Designing a minibinder against a Pantoea ananas recombinase family protein

The starting design is an 89-residue minibinder that rests two helices against its target, a recombinase family protein from Pantoea ananas, possibly a single domain of it. Every structure and outcome here is a computed prediction, untested by experiment.

Target sequence: MIKFYHMITIQILILSLPGKKKVKMPAIFAYYRVSRFEESLESQCHKIYTAGFVIEPCHVFIDQQPGDRSMGNRPVFQSLLFELCRGDILVTSNISYLGNSAEDILSTLRALEKKGIVIYCLNISRNEIAEPHNEIMFKSIEAVAQLEKNKVLERMYRKLSTN

Starting binder: MEKLIKEFKIGGVTLNIIIDEEENKIRIEITYGDKEAVFIFDDPNKSDKDEVIVEELAEIAEELKDELSASDLIQLNYFIFKDLFRLIS

Binder helix 1 lays Val54 against target Lys139, and Glu62 and Lys65 against target Leu147. Lys65 also packs against target Lys151, hydrogen-bonds to its backbone and forms a salt bridge with Glu154. From binder helix 2, Leu73, Ile74, Asn77, Tyr78 and Phe81 cover a largely hydrophobic stretch of the target, including Ile136, Met137, Ile141 and Val144, while Ser71 and Gln75 hydrogen-bond to its loops.

Each step mutates the best design so far, the incumbent, and is judged against it. Residues numbered above 89 always belong to the target.

Step 1. What follows from E62Q in helix 1 together with L73K/Q75L in helix 2? Prediction: the modelled interface deteriorates, and the starting design stays. In that design Glu62 lies against target Leu147, Leu73 against Val144, and Gln75 touches Ile124 and hydrogen-bonds to the backbone of Asn123. The variant has no reliable pose. Lysine may put charge on a nonpolar surface, and leucine's side chain cannot hydrogen-bond, but neither effect is isolated.

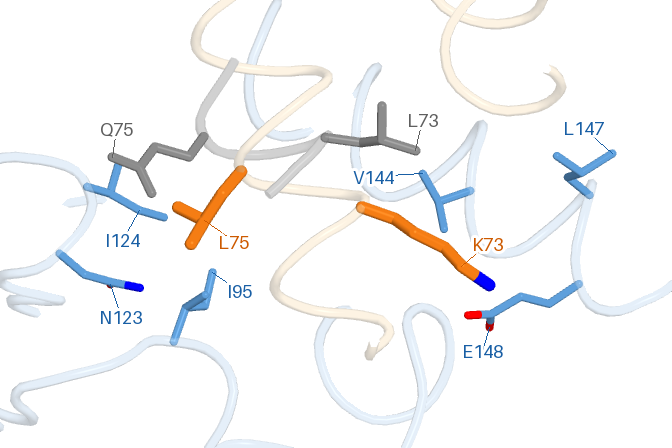
Q75L and L73K near target Asn123, Ile124 and Val144, with old side chains gray, new ones orange and target residues blue. These views use one predicted model apiece and draw its polar contacts as dashes; the description keeps to bonds found in a majority of the models.

Step 2. How does the binder take K65F/L73V/K82R, spread over both helices? Prediction: the set is computed to be unfavorable and is dropped. No dependable pose emerges, so we can only infer why. Phenylalanine cannot keep Lys65's salt bridge to target Glu154, and valine has less reach toward Val144 than Leu73. Lys82 only grazes Ser125, and arginine preserves its charge.

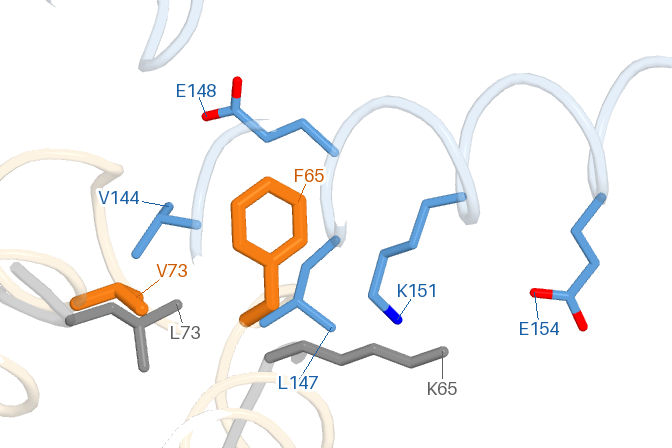
K65F and L73V beside target Val144, Leu147, Lys151 and Glu154.

Step 3. What about S71V/I74V/F81N, all along helix 2? Prediction: there is essentially no change, and the incumbent remains. Ser71 hydrogen-bonds to target Asn94 and Asn123, Ile74 meets Ile141 and Val144, and Phe81 covers Ile136. All three side chains change, but the variant's placement is too uncertain for contacts to explain the tie.

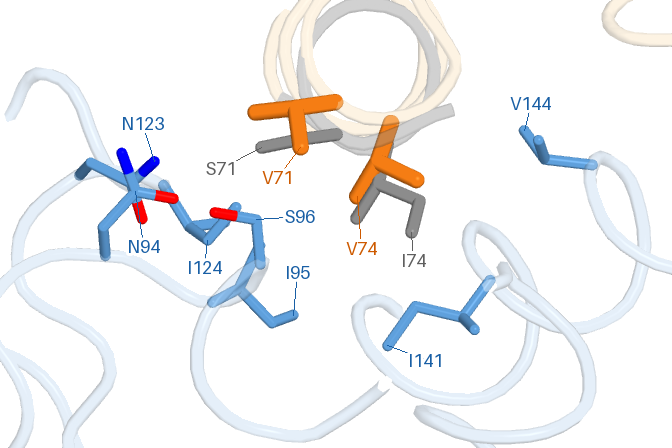
I74V and S71V among target Asn94, Ser96, Asn123, Ile141 and Val144.

Step 4. And if I74V comes with other helix 2 partners, as I74V/N77E/F81L? Prediction: the modelled interface deteriorates, so nothing is kept. Again the pose is unresolved. Asn77 sits against target Ser140, where glutamate might bring charge too close to hydrophobic neighbors, and leucine offers Ile136 less surface than Phe81. Either could matter, as could the shorter side chain at 74.

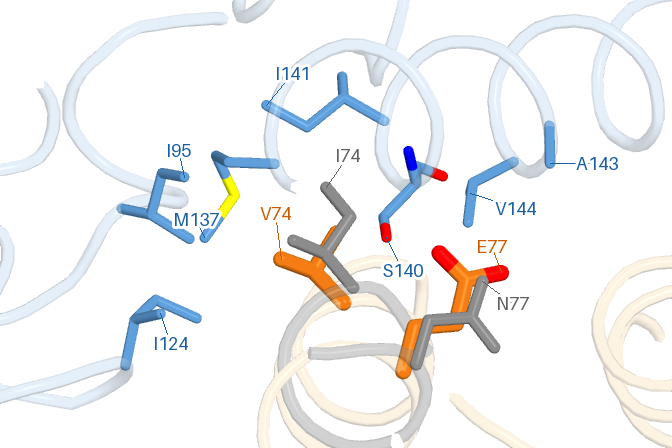
I74V and N77E laid onto the earlier pose, near target Met137, Ser140, Ile141 and Val144.

Step 5. What does S71V/N77L do on helix 2? Prediction: the modelled interface improves, and this becomes the incumbent. Val71 gives up serine's hydrogen bonds, keeps target Ser96 and adds Ile105. Leu77 only brushes Met137, Ser140 and Val144. The binder shifts, bringing Asp50 and Val54 onto Ile136 and Leu57 onto Ser140, while the Glu62–Leu147 and Ile74–Val144 contacts and Lys65's salt bridge disappear. A less polar face plausibly suits this surface, though S71V brought no gain with its partners in step 3.

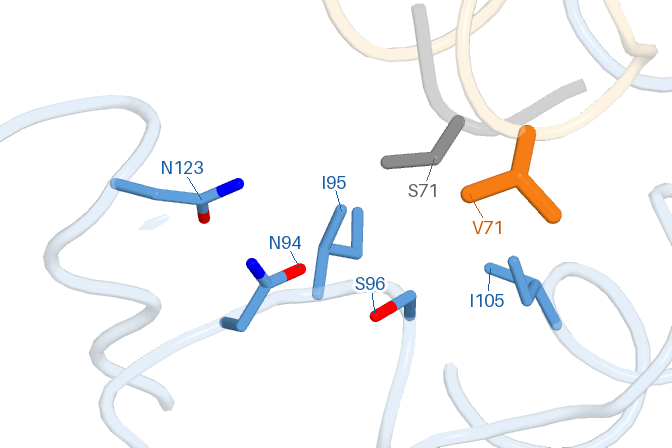
S71V with target Asn94, Ser96, Ile105 and Asn123.

Step 6. Where does A70G/Y78M, also on helix 2, lead? Prediction: the pair is computed to be strongly favorable and is carried forward. Ala70 packed against target Glu148, which Gly70 scarcely touches. Met78 retains Ile124 and Met137 but loses tyrosine's contacts with Ile129 and Ile141. Elsewhere Ile74 regains Val144, Val71 reaches Asn100, Leu57 eases off Ser140, and Gln75 moves its hydrogen bond from Asn123 to Asn94. Smaller side chains may let the helix seat better, though we cannot divide the credit.

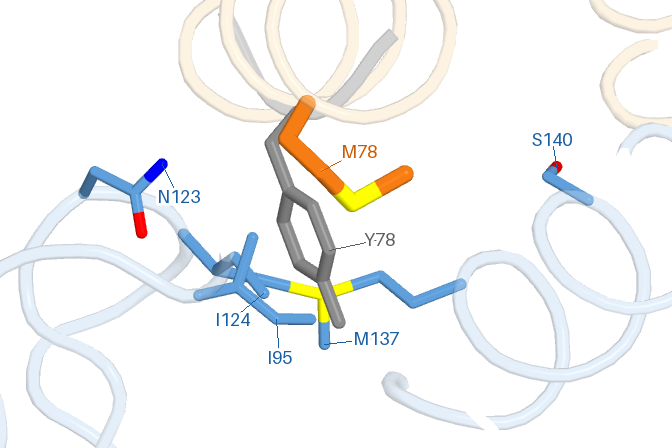
Y78M near target Ile124 and Met137, with the old binder laid onto the new pose.

Step 7. What happens with D50Y in helix 1 and V71L/M78F in helix 2? Prediction: the modelled interface deteriorates sharply, and the step 6 design stands. There Asp50 meets target Ile136, Val71 nestles among Ser96, Asn100, Ser101 and Ile105, and Met78 lies on Ile124 and Met137. Each replacement is bulkier or more rigid, so crowding is a reasonable guess, but there is no trustworthy pose to confirm it.

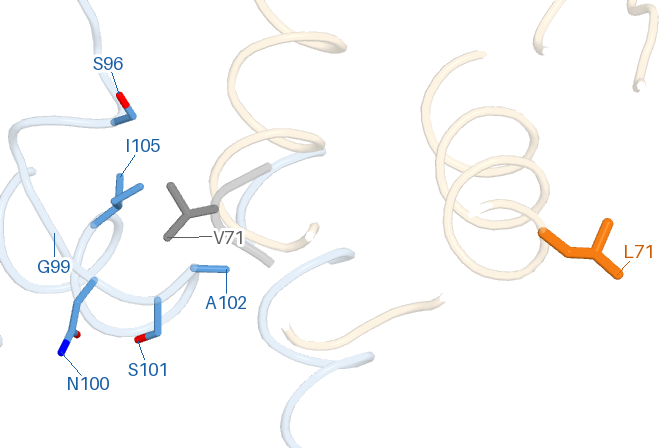
V71L laid onto the earlier pose, among target Ser96, Asn100, Ser101 and Ile105.

Step 8. How do L73R/F85Q fare on helix 2? Prediction: they prove strongly unfavorable in the model and are discarded. Arg73 still packs against target Val144, but brings a charge to it. Phe85 rested on His133, whereas Gln85 merely skims Asn134. Lys65 loses Leu147, and several new contacts, including a salt bridge from Asp66 to Lys151, fail to compensate. Giving up two hydrophobic side chains is the likely cost.

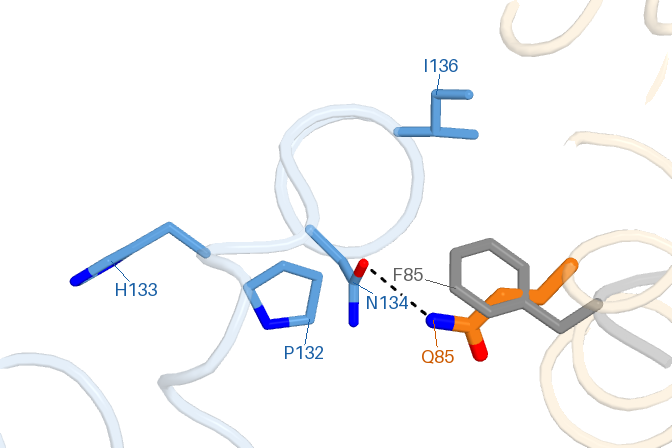
F85Q beside target Pro132, His133, Asn134 and Ile136.

Step 9. What comes of F79V/F81K/K82Y, toward the end of helix 2? Prediction: the modelled interface improves, giving a new incumbent. Val79 reaches target Ile124, where Phe79 had no lasting contact. Lys81 keeps phenylalanine's contact with Ile136, adds Met137 and hydrogen-bonds to the backbone of Pro132. Lys82 only grazed the target, while Tyr82 lies against Ser125 and Asn127 and hydrogen-bonds to the latter. Asp50 gains a hydrogen bond to His133, and Gln75 leaves Asn94 and Ser96 for Asn123 and Ile95. Side chains with both a nonpolar body and a polar tip seem suited to these loops, though none is tested alone.

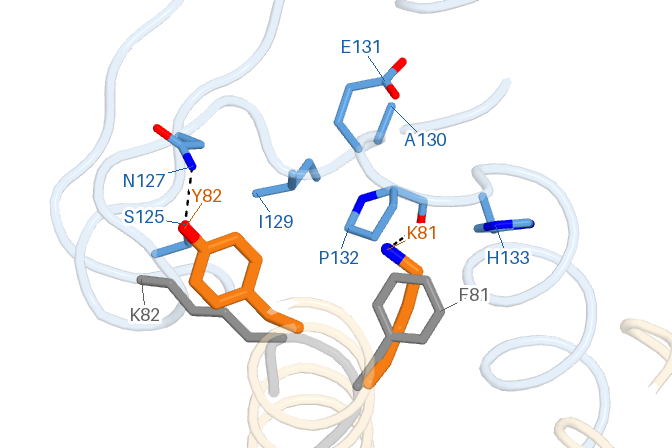
F81K and K82Y near target Ser125, Asn127, Pro132 and His133, with the old binder laid onto the new pose.

Step 10. What is the effect of M1G/G11K, both in binder loops? Prediction: the modelled interface holds level, and the incumbent is retained. Neither position keeps up a contact with the target before or after mutation, which probably explains the indifference.

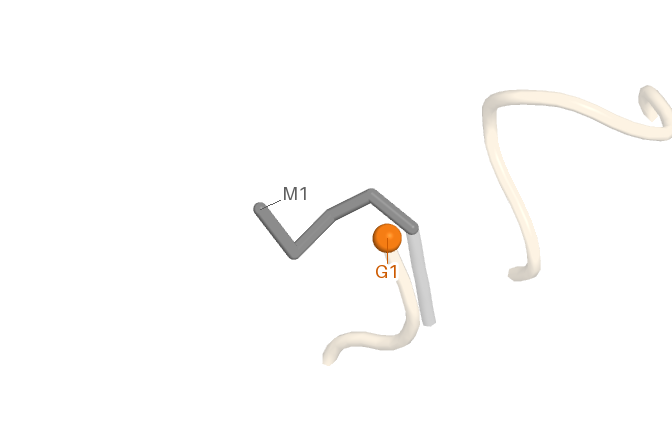
M1G, with no target residue close enough to draw.

Step 11. What do we get from A58V in helix 1 with Q75E in helix 2? Prediction: the pair is computed to be neutral and is not adopted. Val58 packs against target Ala143, which alanine hardly reached. Glu75 keeps the hydrogen bond to Asn123 but loses glutamine's contact with Ile95. A small gain may offset a small loss, or both may be unimportant.

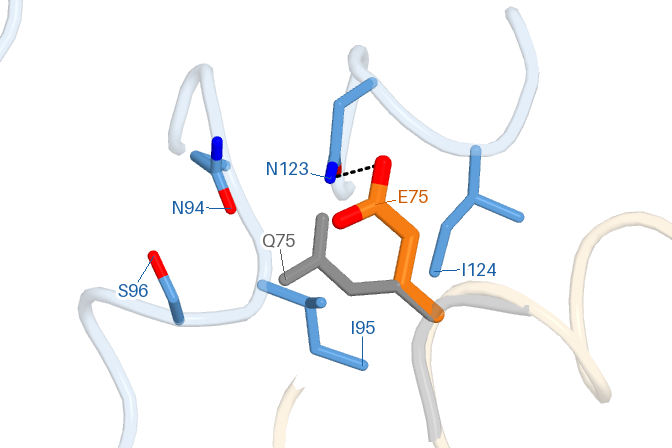
Q75E near target Asn94, Ile95 and Asn123.

Step 12. What about F8R in strand 1 with E62K in helix 1? Prediction: no appreciable change results, so the incumbent stays. Position 8 remains out of steady contact, and Lys62, like Glu62, just brushes target Leu147. Gln75 slips off Ile95 without evident cost. The tolerated charge reversal suggests that position 62 is peripheral in this pose.

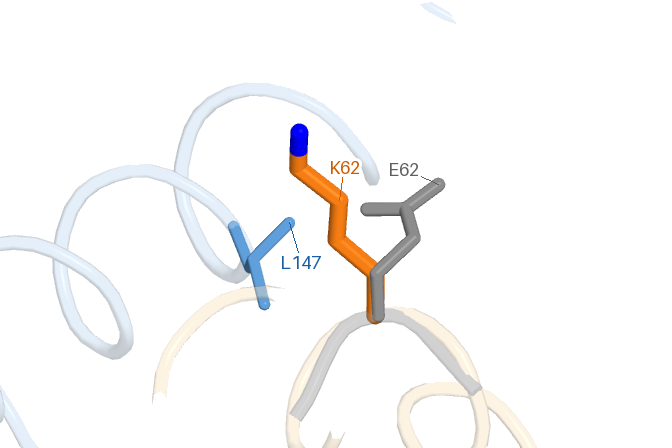
E62K beside target Leu147.

Step 13. How does Q75E behave beside a different helix 1 mutation, in E56L/Q75E? Prediction: the modelled interface deteriorates, and the pair is set aside. Position 56 has no stable target contact either way. Glu75 now only skims Asn94 and Asn123, losing the hydrogen bond. Ile74 gains Ile95, but the Asp50–His133 and Lys81–Pro132 hydrogen bonds vanish, along with Phe85's packing on Pro132. Since Q75E was tolerated in step 11, Leu56 may act indirectly, or Val58 may have compensated there.

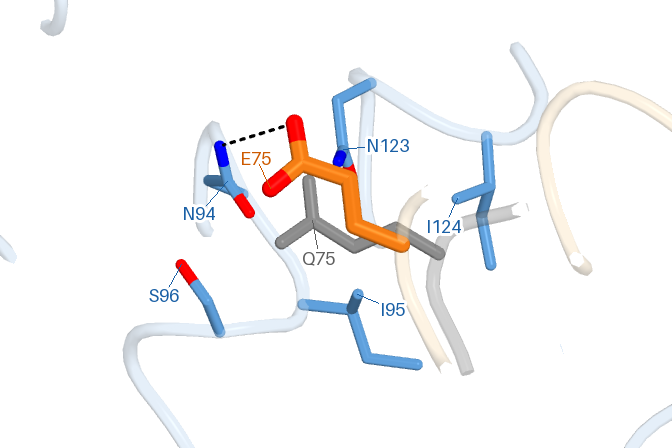
Q75E with target Asn94, Ile95, Asn123 and Ile124.

Step 14. What follows from L57D in helix 1 and L77F/Y82E in helix 2? Prediction: the combination is computed to be highly unfavorable, leaving the incumbent in place. The model cannot place the variant with confidence. Leu57 lightly touches target Ile136 and Ser140, and Leu77 does the same at Ser140 and Val144, so charge or bulk there may fit poorly. Glu82 also lacks the ring that Tyr82 lays against Ser125 and Asn127.

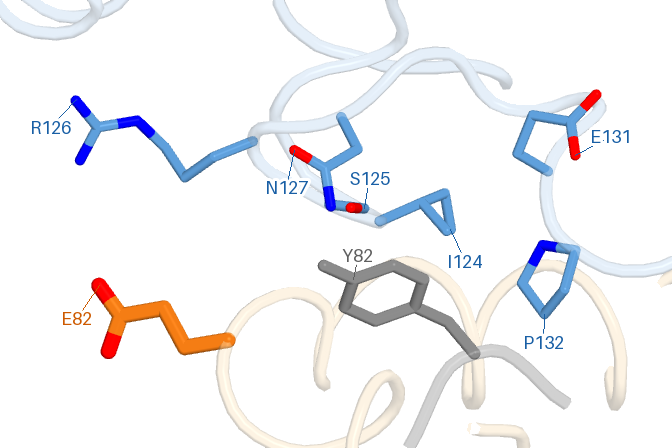
Y82E laid onto the earlier pose, near target Ser125 and Asn127.

Step 15. How does helix 1 respond to A61D/K65I? Prediction: the modelled interface deteriorates severely, and both mutations are dropped. No credible pose is found. Ala61 sits just within reach of target Val144 and Leu147, a potentially awkward place for a carboxylate. Branched isoleucine may not reproduce the fit of Lys65, which lies along Leu147 and makes a backbone hydrogen bond with Lys151.

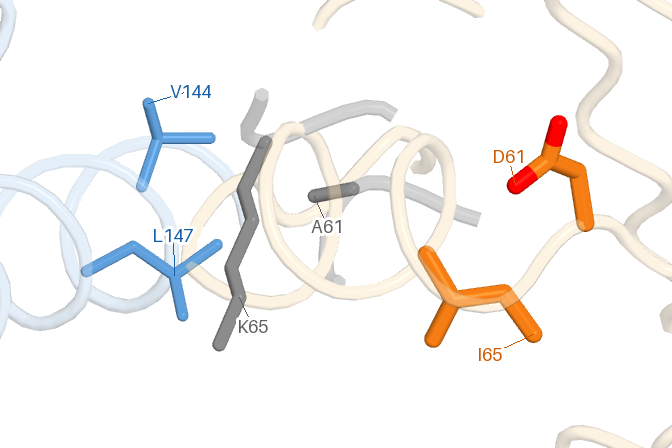
K65I and A61D laid onto the earlier pose, beside target Val144 and Leu147.

Step 16. What does F8R/I74V do, pairing strand 1 with helix 2? Prediction: the computed outcome is about even, and the incumbent is kept. Arg8 now grazes target Ile124. Val74 preserves isoleucine's contacts with Ala102, Ile105, Ile141 and Val144, so this pocket appears to accept either. Met78 adds Ile141, while Gln75 trades its Asn123 hydrogen bond for packing on Ile124.

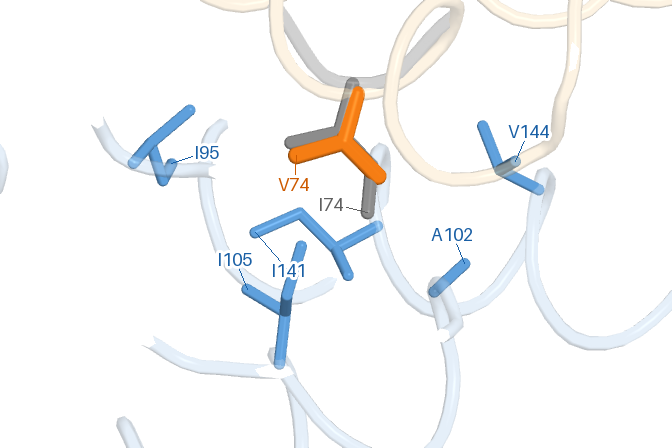
I74V among target Ala102, Ile105, Ile141 and Val144.

Step 17. What results from D50S/L57T in helix 1? Prediction: the modelled interface deteriorates greatly, and the pair is rejected. Ser50 still meets target Ile136 but lacks aspartate's hydrogen bond to His133, and Thr57 loses leucine's light contacts with Ile136 and Ser140. Ile53 leaves Ile136, while Lys81 and Phe85 let go of Pro132. Together the mutations seem to loosen this whole end of the interface.

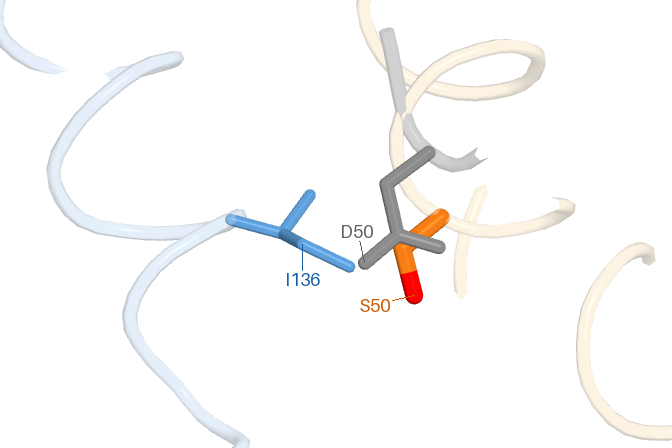
D50S beside target Ile136, with the old binder laid onto the new pose.

The best design overall is that of step 9, carrying A70G/S71V/N77L/Y78M/F79V/F81K/K82Y. Its modelled interface is much improved over the start, and its pose is predicted with confidence.

Final binder: MEKLIKEFKIGGVTLNIIIDEEENKIRIEITYGDKEAVFIFDDPNKSDKDEVIVEELAEIAEELKDELSGVDLIQLLMVIKYDLFRLIS

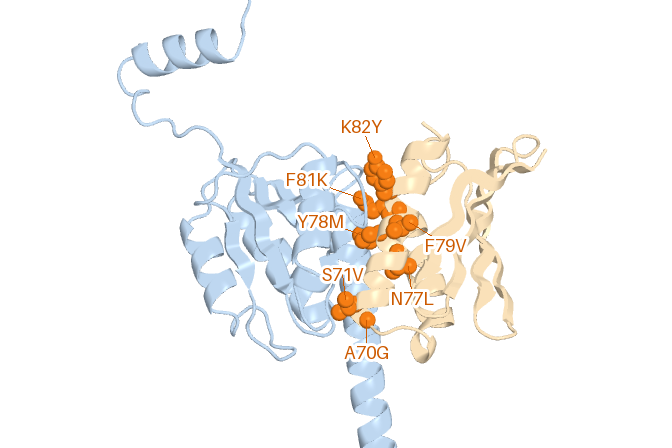
The whole final complex, with the target pale blue, the binder pale orange and side chains that differ from the start as orange spheres.

What, then, does this target want? The predictions favor a hydrophobic center on binder helix 2, built from modestly sized side chains: Val71 against target Ile105, Leu73 against Val144, isoleucine or valine at 74 reaching Ile141, and Met78 and Val79 against Ile124, with Gly70 and Leu77 alongside. At the target's loops they favor side chains that both pack and hydrogen-bond, namely Lys81 at Pro132, Tyr82 at Asn127 and, less strictly, Gln75 near Asn123, with aromatic Phe85 covering Pro132 and His133. Helix 1 contributes Asp50 to His133, nonpolar Ile53 and Val54 to Ile136, and Lys65 to Leu147 and Lys151.

The predictions disfavor charge at binder positions 57, 61 and 73, added bulk at 50, 71 and 77, a ring at 78, and replacing Asp50, Lys65, Tyr82 or Phe85. These cautions are inferences, since every mutation comes with others. Changes at 1, 8, 11 and 62 appear to matter little in the final pose.